Side-chain replacements in a minibinder against a bacterial SCP orthologue domain

The target is a bacterial SCP orthologue domain-containing protein from Actinomycetes.

Target sequence: MSNRRRIKVEAGRRALNDWRATDAPDRTTLATAVRYSLEELATRAPGNTVEVRVPPFGVTQCIAGPTHTRGTPPNVVETDADTWLALVTGALTWAQAVDAARVSATGTRSDLGEHLPLWP

Starting binder sequence: MSRKIRRLIRRMLRLERLARRVRRLDLKTAIIHMRIARSVYRQLKREGAPEEVVERANRVYVAFLRRAAELYDQ

Modelled complex:
């Protein structure tokens, strides 16, 4: 699809930098950073095996695997924005997020550890 | 089926009717209903509701989540 990458690289990188530099970034910065990083994950690991939710800012599907049967719950990762952005930038590892209960990971294929960080 | 599960299903069905018109919702309303739908979904799952009910509640929650996310993109 020609519009799968909606966030331009410059805008996405600026939002990530602003998030890193600001104690309480505004909702627009969080939304742009979250959406950019979800688009990047789906680009690097395309598929429909795992759904990643970062409410209220974004949701995507990613990661190749067995075809999900309609009506069966997908593997789900759900986090808040700060946790998600820490994971994709390498400020927090997947193991650390799980140990701290900062991520809800449901399903046998919901471990994102090998796909993170996106930008160490 | 427990009385609590039946009450949660009724709430889910009301949210589902609103979700059919999700494109009419502004950001604030989408977030409010996303949070309610998430709560209903999580409670149905915790209470052991039938899998098709839990999956239906999941779709309702995600419909509001996707609307909220779409509005942040504007």
């Amino acid at each position: 699809m020609s519009n799968r990458r909606r966030i331009k690289v410059e805008a996405g990188r600026r939002a990530l930098n602003d998030w890193r530099a600001t104690d309480a970034p505004d909702r627009t910065t969080l939304a742009t950073a979250v959406r950019y990083s979800l688009e990047e994950l789906a680009t690097r690991a395309p598929g429909n095996t795992v759904e990643v939710r970062v409410p209220p800012f974004g949701v995507t599907q990613c990661i190749a695997g067995p075809t999900h049967t309609r009506g069966t719950p997908p593997n789900v990762v759900e986090t808040d924005a700060d946790t998600w952005l820490a994971l994709v930038t390498g400020a927090l590892t997947w193991a650390q997020a799980v140990d701290a209960a900062r991520v809800s990971a449901t399903g046998t294929r919901s471990d994102l550890g090998e796909h993170l960080p996106l930008w160490p | 089926m427990s009385r609590k599960i039946r009450r949660l299903i009724r709430r889910m069905l009301r949210l589902e009717r609103l979700a059919r018109r999700v494109r009419r919702l502004d950001l604030k309303t989408a977030i409010i209903h996303m949070r309610i739908a998430r709560s209903v979904y999580r409670q149905l799952k915790r209470e052991g509701a039938p899998e098709e009910v839990v999956e239906r509640a999941n779709r309702v929650y995600v419909a509001f989540l996707r609307r909220a996310a779409e509005l942040y993109d504007q």

All structures and outcomes described here are computed predictions, and none is an experimental measurement.

1. With glutamine in place of the binder's Tyr41 and tyrosine in place of Leu65, the predicted binding verdict is strongly unfavorable. In the starting design, Tyr41 only grazes target Arg53, while Leu65 nestles against target Arg53, Pro55, Pro56 and Val59. The mutant cannot be placed reliably on the target. A bulky, polar ring may fit Leu65's site poorly, but either replacement could be responsible.

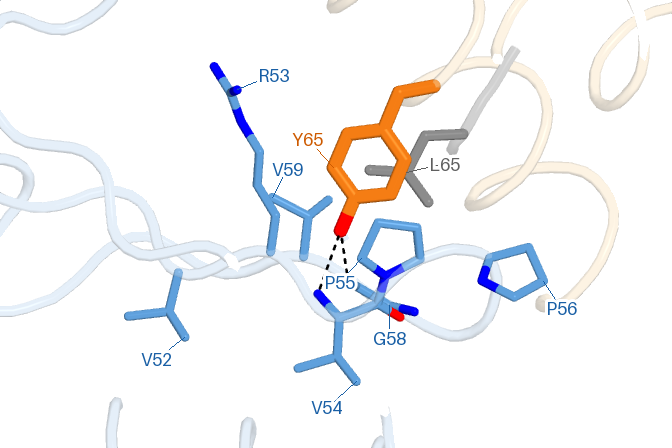
Tyrosine in place of Leu65 near target Arg53, Pro55, Pro56 and Val59, with the old side chain gray, the new one orange and target residues blue. Throughout, dashed lines are the polar contacts of just the one model drawn; only those that persist from model to model count as bonds in the text.

2. Arginine in place of the binder's Glu51, together with isoleucine in place of Ala69, is predicted to be detrimental. Binder position 51 makes no lasting contact in either form. Ala69 forms a main-chain hydrogen bond with target Pro56; isoleucine instead bonds to target Arg35 through the backbone and touches Phe57, Gly58 and Val59. Binder Arg66 and Tyr72 each lose a contact, suggesting that the larger residue shifts its helix.

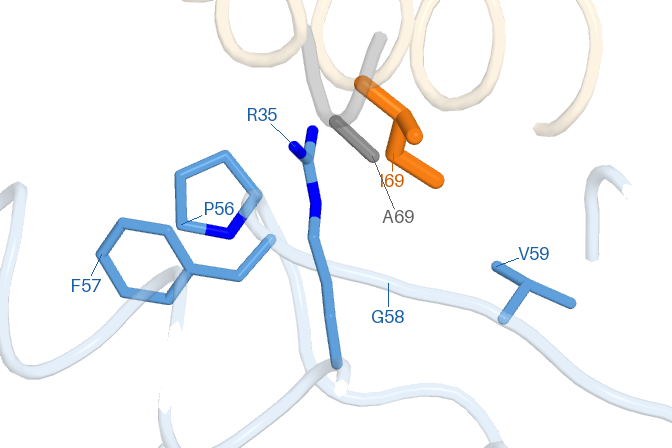
Isoleucine in place of Ala69, with target Arg35 and Pro56 through Val59.

3. Once valine stands in place of the binder's Ala68, the modelled grip is much looser than that of the running best. Valine presses on target Pro56, which alanine only brushes. However, binder Ile31 and Tyr72 lose touch with that proline, and Ala69's hydrogen bond disappears. The added bulk seems to wedge the partners apart.

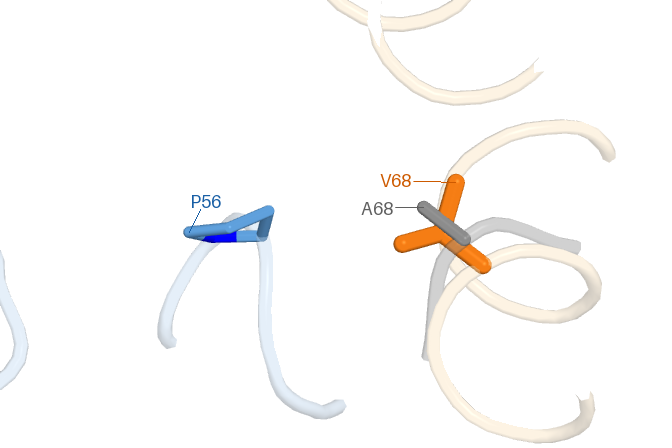
Valine in place of Ala68, beside target Pro56.

4. Phenylalanine in place of the binder's Met34, combined with asparagine in place of Leu65, greatly weakens the predicted interaction. Both original side chains cover target Pro55 and Pro56, and the mutant has no dependable docked arrangement. A rigid ring and a short polar amide may be poor substitutes on this nonpolar patch, though their effects cannot be separated.

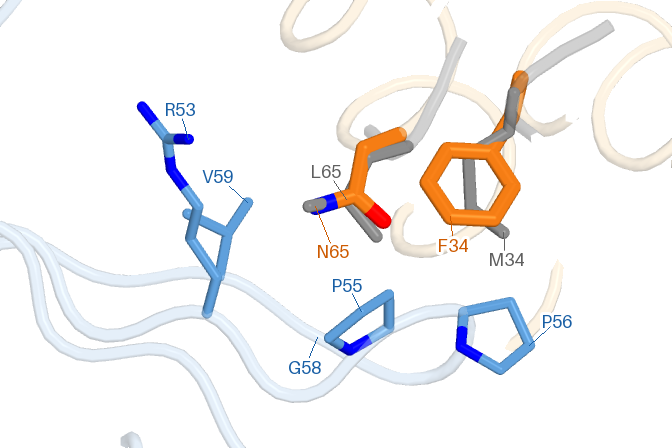
Asparagine in place of Leu65 and phenylalanine in place of Met34, with target Arg53, Pro55, Pro56 and Val59.

5. Judged against the running best, the mutant with phenylalanine in place of Leu65 and leucine in place of Tyr72 has a far looser predicted hold. Phenylalanine keeps leucine's partners and adds target Val54 and Gly58. Leu72 retains target Arg27, Pro56 and Phe57, but trades Ala31 for a backbone hydrogen bond to Arg35. Binder Tyr61 meanwhile leaves target Arg53, and binder Arg66 leaves target Val59. Wider contact at one position evidently need not improve the overall fit.

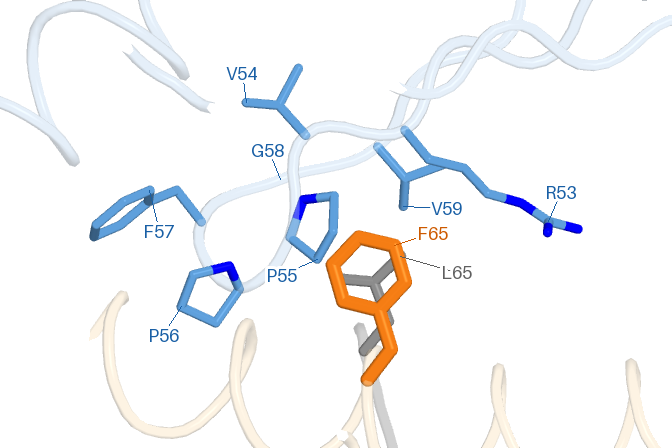
Phenylalanine in place of Leu65, with target Arg53 through Val59.

6. The mutant with tyrosine in place of the binder's Arg38 is expected to bind much worse. Arginine forms a salt bridge with target Glu78, which the uncharged tyrosine scarcely reaches. Since nothing else is replaced, the charge pair appears to be an important anchor.

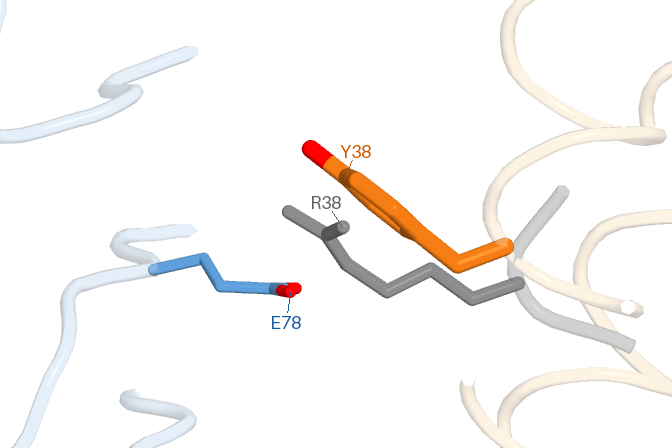
Tyrosine in place of Arg38, near target Glu78.

7. For aspartate in place of the binder's Asn58, the computed binding verdict is favorable. Asparagine's hydrogen bond to target Arg53 becomes a salt bridge, and binder Val62 takes over from Tyr61 in resting against that arginine. Aspartate probably helps by supplying a complementary charge with almost no change in shape. This mutant becomes the running best.

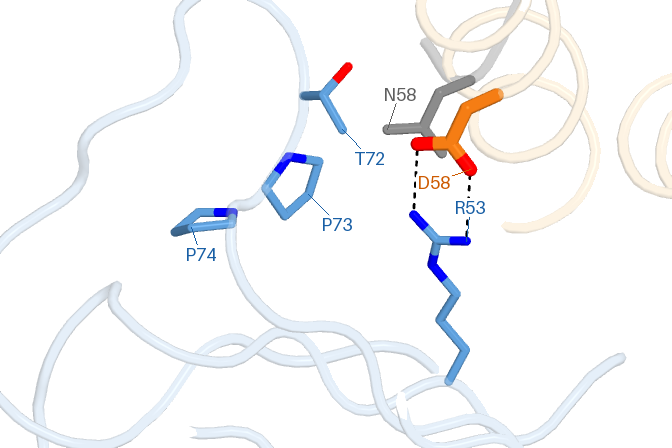
Aspartate in place of Asn58, with target Arg53, Thr72, Pro73 and Pro74.

8. Leucine in place of the binder's Ala68 is predicted to be detrimental. Like valine, it makes closer contact with target Pro56 at the expense of Ala69's hydrogen bond and Tyr72's contact with the proline. Binder Leu65 gains target Gly58, but binder Asp73 no longer lies against target Arg35. Both replacements suggest that position 68 has little spare room.

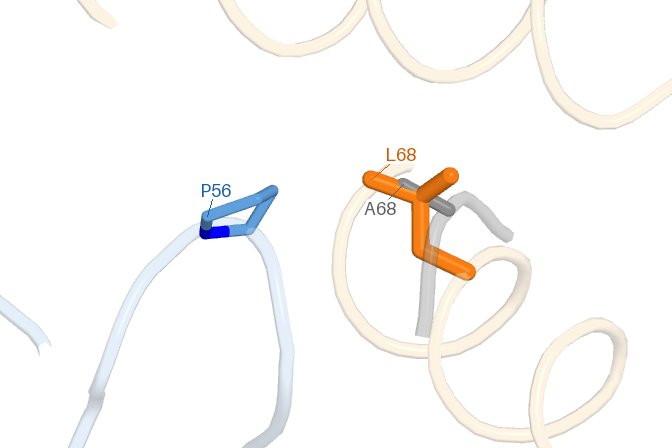
Leucine in place of Ala68, beside target Pro56.

9. Once serine stands in place of the binder's Val62, the modelled grip is looser than that of the running best. Valine leans on target Arg53, whereas the smaller, polar serine only skims Arg53 and Glu51. Binder Glu55 gains a hydrogen bond to the backbone of target Gly71, but Ala69 loses its own. Nonpolar support for the arginine seems to matter.

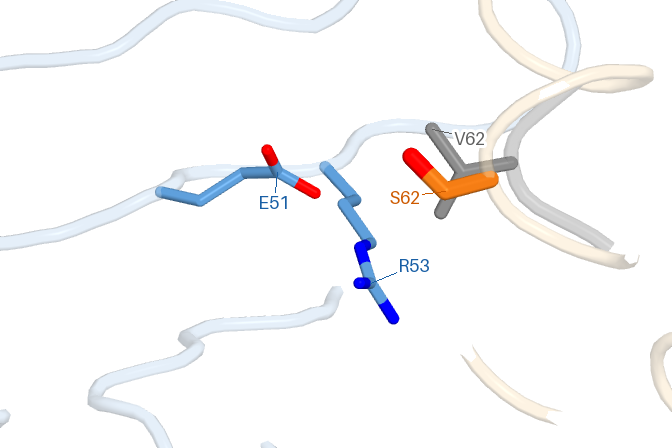
Serine in place of Val62, with target Glu51 and Arg53.

10. Serine in place of the binder's Met34 sharply weakens the predicted interaction. Methionine lies across target Pro55 and Pro56, while serine makes no sustained contact, and Ala69's hydrogen bond is again lost. The proline rings apparently need a nonpolar side chain long enough to reach them.

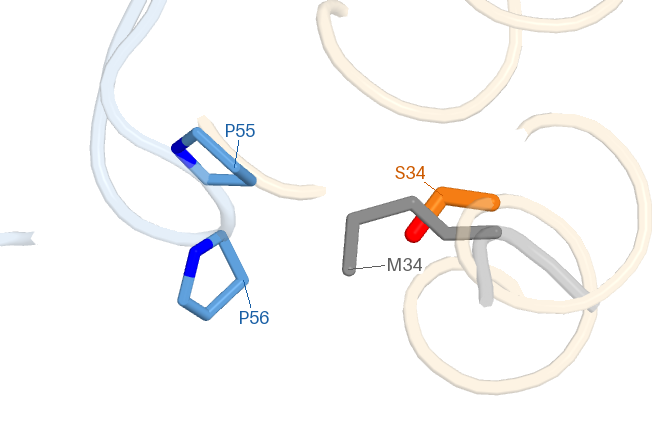
Serine in place of Met34, with target Pro55 and Pro56.

11. Judged against the running best, tyrosine in place of the binder's Ile31, with methionine in place of Ala69, gives a much looser predicted hold. Tyrosine preserves isoleucine's contact with target Pro56. Methionine touches target Gly58 and Val59 but forfeits the main-chain bond to Pro56, and binder Val62, Arg66 and Asp73 all lose contacts. This resembles the disturbance seen with isoleucine at 69, although Tyr31 may contribute.

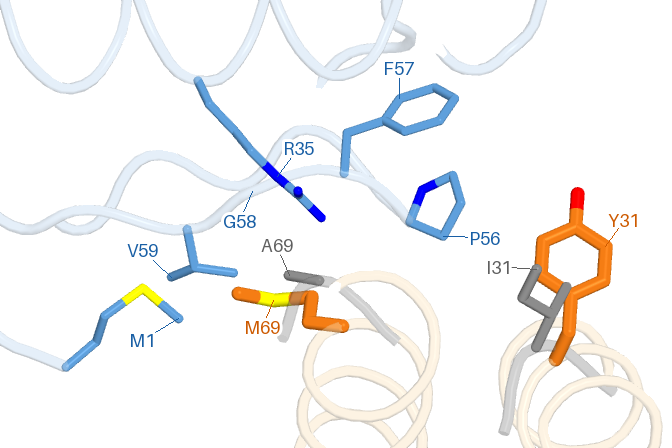
Methionine in place of Ala69 and tyrosine in place of Ile31, with target Arg35 and Pro56 through Val59.

12. The mutant with tyrosine in place of the binder's Glu55 is expected to bind about equally well. Glutamate has no consistent partner here, while tyrosine rests on target loop residues Thr72 and Pro73. Binder Arg59 gains a salt bridge with target Glu51, but like charges also approach: binder Arg59 nears target Arg53, and binder Asp58 nears target Glu51. These effects may cancel, and the replacement is not kept.

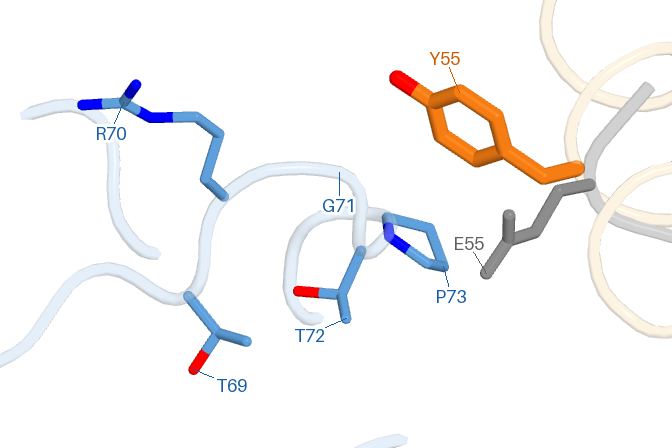
Tyrosine in place of Glu55, with target Thr69 through Pro73.

13. With proline in place of the binder's Ile31 and glutamine in place of Glu55, the predicted binding verdict is unfavorable. Glutamine adds only a glancing contact with target Thr72 and Pro73. Proline gives up isoleucine's contact with target Pro56 and can also distort a helix, making it the likelier cause, though it is not tested alone.

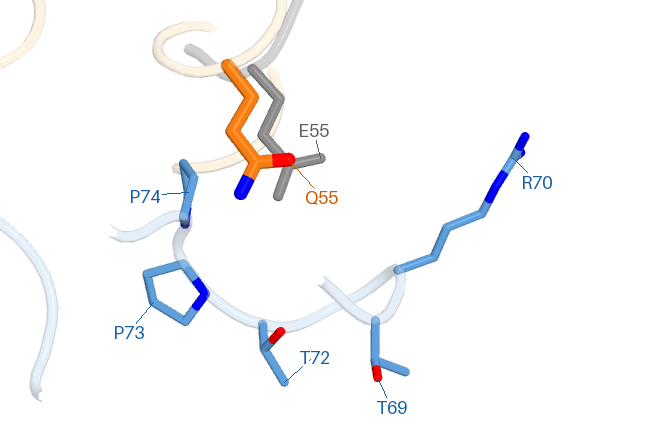
Glutamine in place of Glu55, near target Thr72, Pro73 and Pro74.

14. Tyrosine in place of the binder's Arg35, paired with alanine in place of Asp73, is predicted to be beneficial. The binder's arginine has no stable partner on the target, whereas tyrosine lightly touches target Pro55 and Pro56. Ala73 still lies against the target's own Arg35 but lacks aspartate's salt bridge. These contacts do not readily explain the gain, and neither replacement can take sole credit. Both enter the running best.

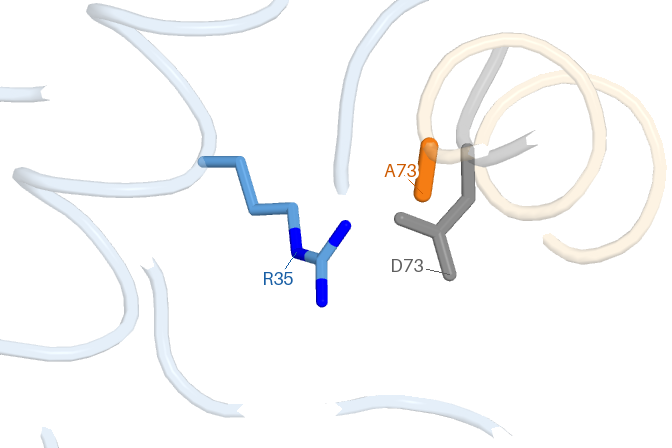
Alanine in place of Asp73, beside target Arg35.

15. Once glutamine stands in place of the binder's Glu70, the modelled grip is about as tight as that of the running best. Glutamate makes no persistent contact, and glutamine merely grazes target Asn3. The position seems peripheral, and glutamate is retained.

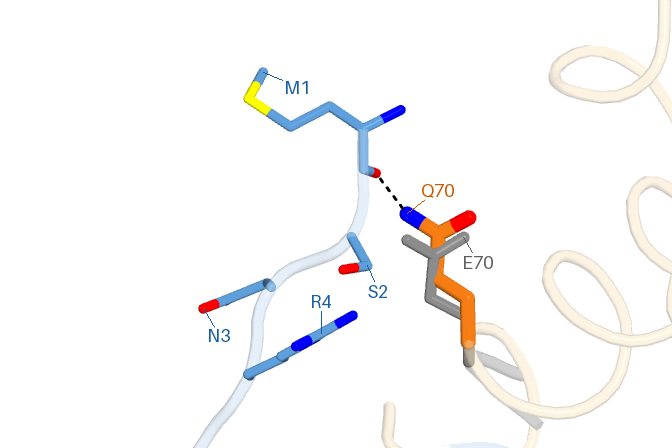
Glutamine in place of Glu70, with target Met1 through Arg4.

16. Leucine in place of the binder's Ala69 greatly weakens the predicted interaction. It exchanges the main-chain bond to target Pro56 for a backbone bond to target Arg35 and contacts with Phe57, Gly58 and Val59. Binder Tyr72 gains target Arg27, but binder Val62, Arg66 and Ala73 lose contacts. This lone replacement supports the inference from isoleucine and methionine that a large side chain here prevents the close approach of the backbones.

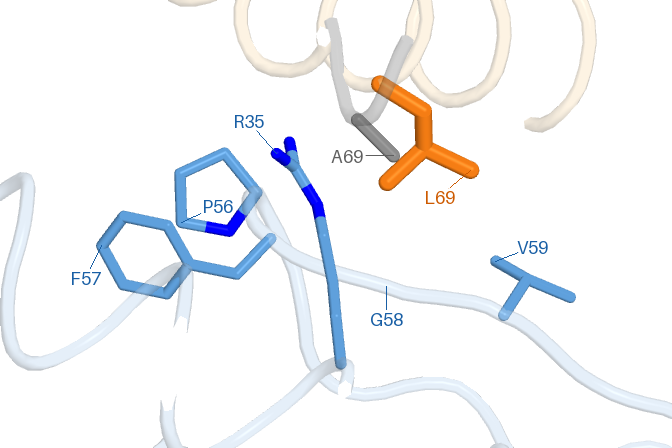
Leucine in place of Ala69, with target Arg35 and Pro56 through Val59.

The best design overall is mutant 14, which carries Tyr35, Asp58 and Ala73. It is predicted to bind far better than the starting design, with a confidently modelled interface.

Final binder sequence: MSRKIRRLIRRMLRLERLARRVRRLDLKTAIIHMYIARSVYRQLKREGAPEEVVERADRVYVAFLRRAAELYAQ

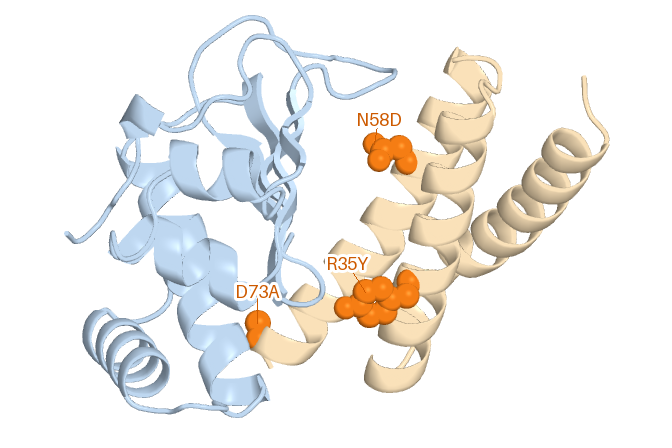
The whole final complex, with the target pale blue, the binder pale orange and the side chains that differ from the start as orange spheres.

The predictions favor a binder whose second and third helices fit closely around the target's Pro55–Pro56 loop. Binder Ile31, Met34 and Leu65 supply nonpolar cover, and Tyr72 lies against target Ala31, Pro56 and Phe57. The evidence is clearest for Met34, since the others are replaced only in pairs. Binder positions 68 and 69 do best as alanine, apparently because this lets the backbone bond to Pro56 form.

Around this core, the predictions favor complementary charges: binder Arg38 facing target Glu78, and binder Asp58 facing target Arg53 with nonpolar Val62 alongside. In the final model, binder Arg42 and Tyr61 also engage Glu78, and binder Arg66 pairs with target Glu51. Tyr35 and Ala73 are favored as a pair, while binder positions 55 and 70 show some tolerance. The changes to avoid are added bulk at 68 or 69, small polar residues at 34 or 62, and loss of the positive charge at 38.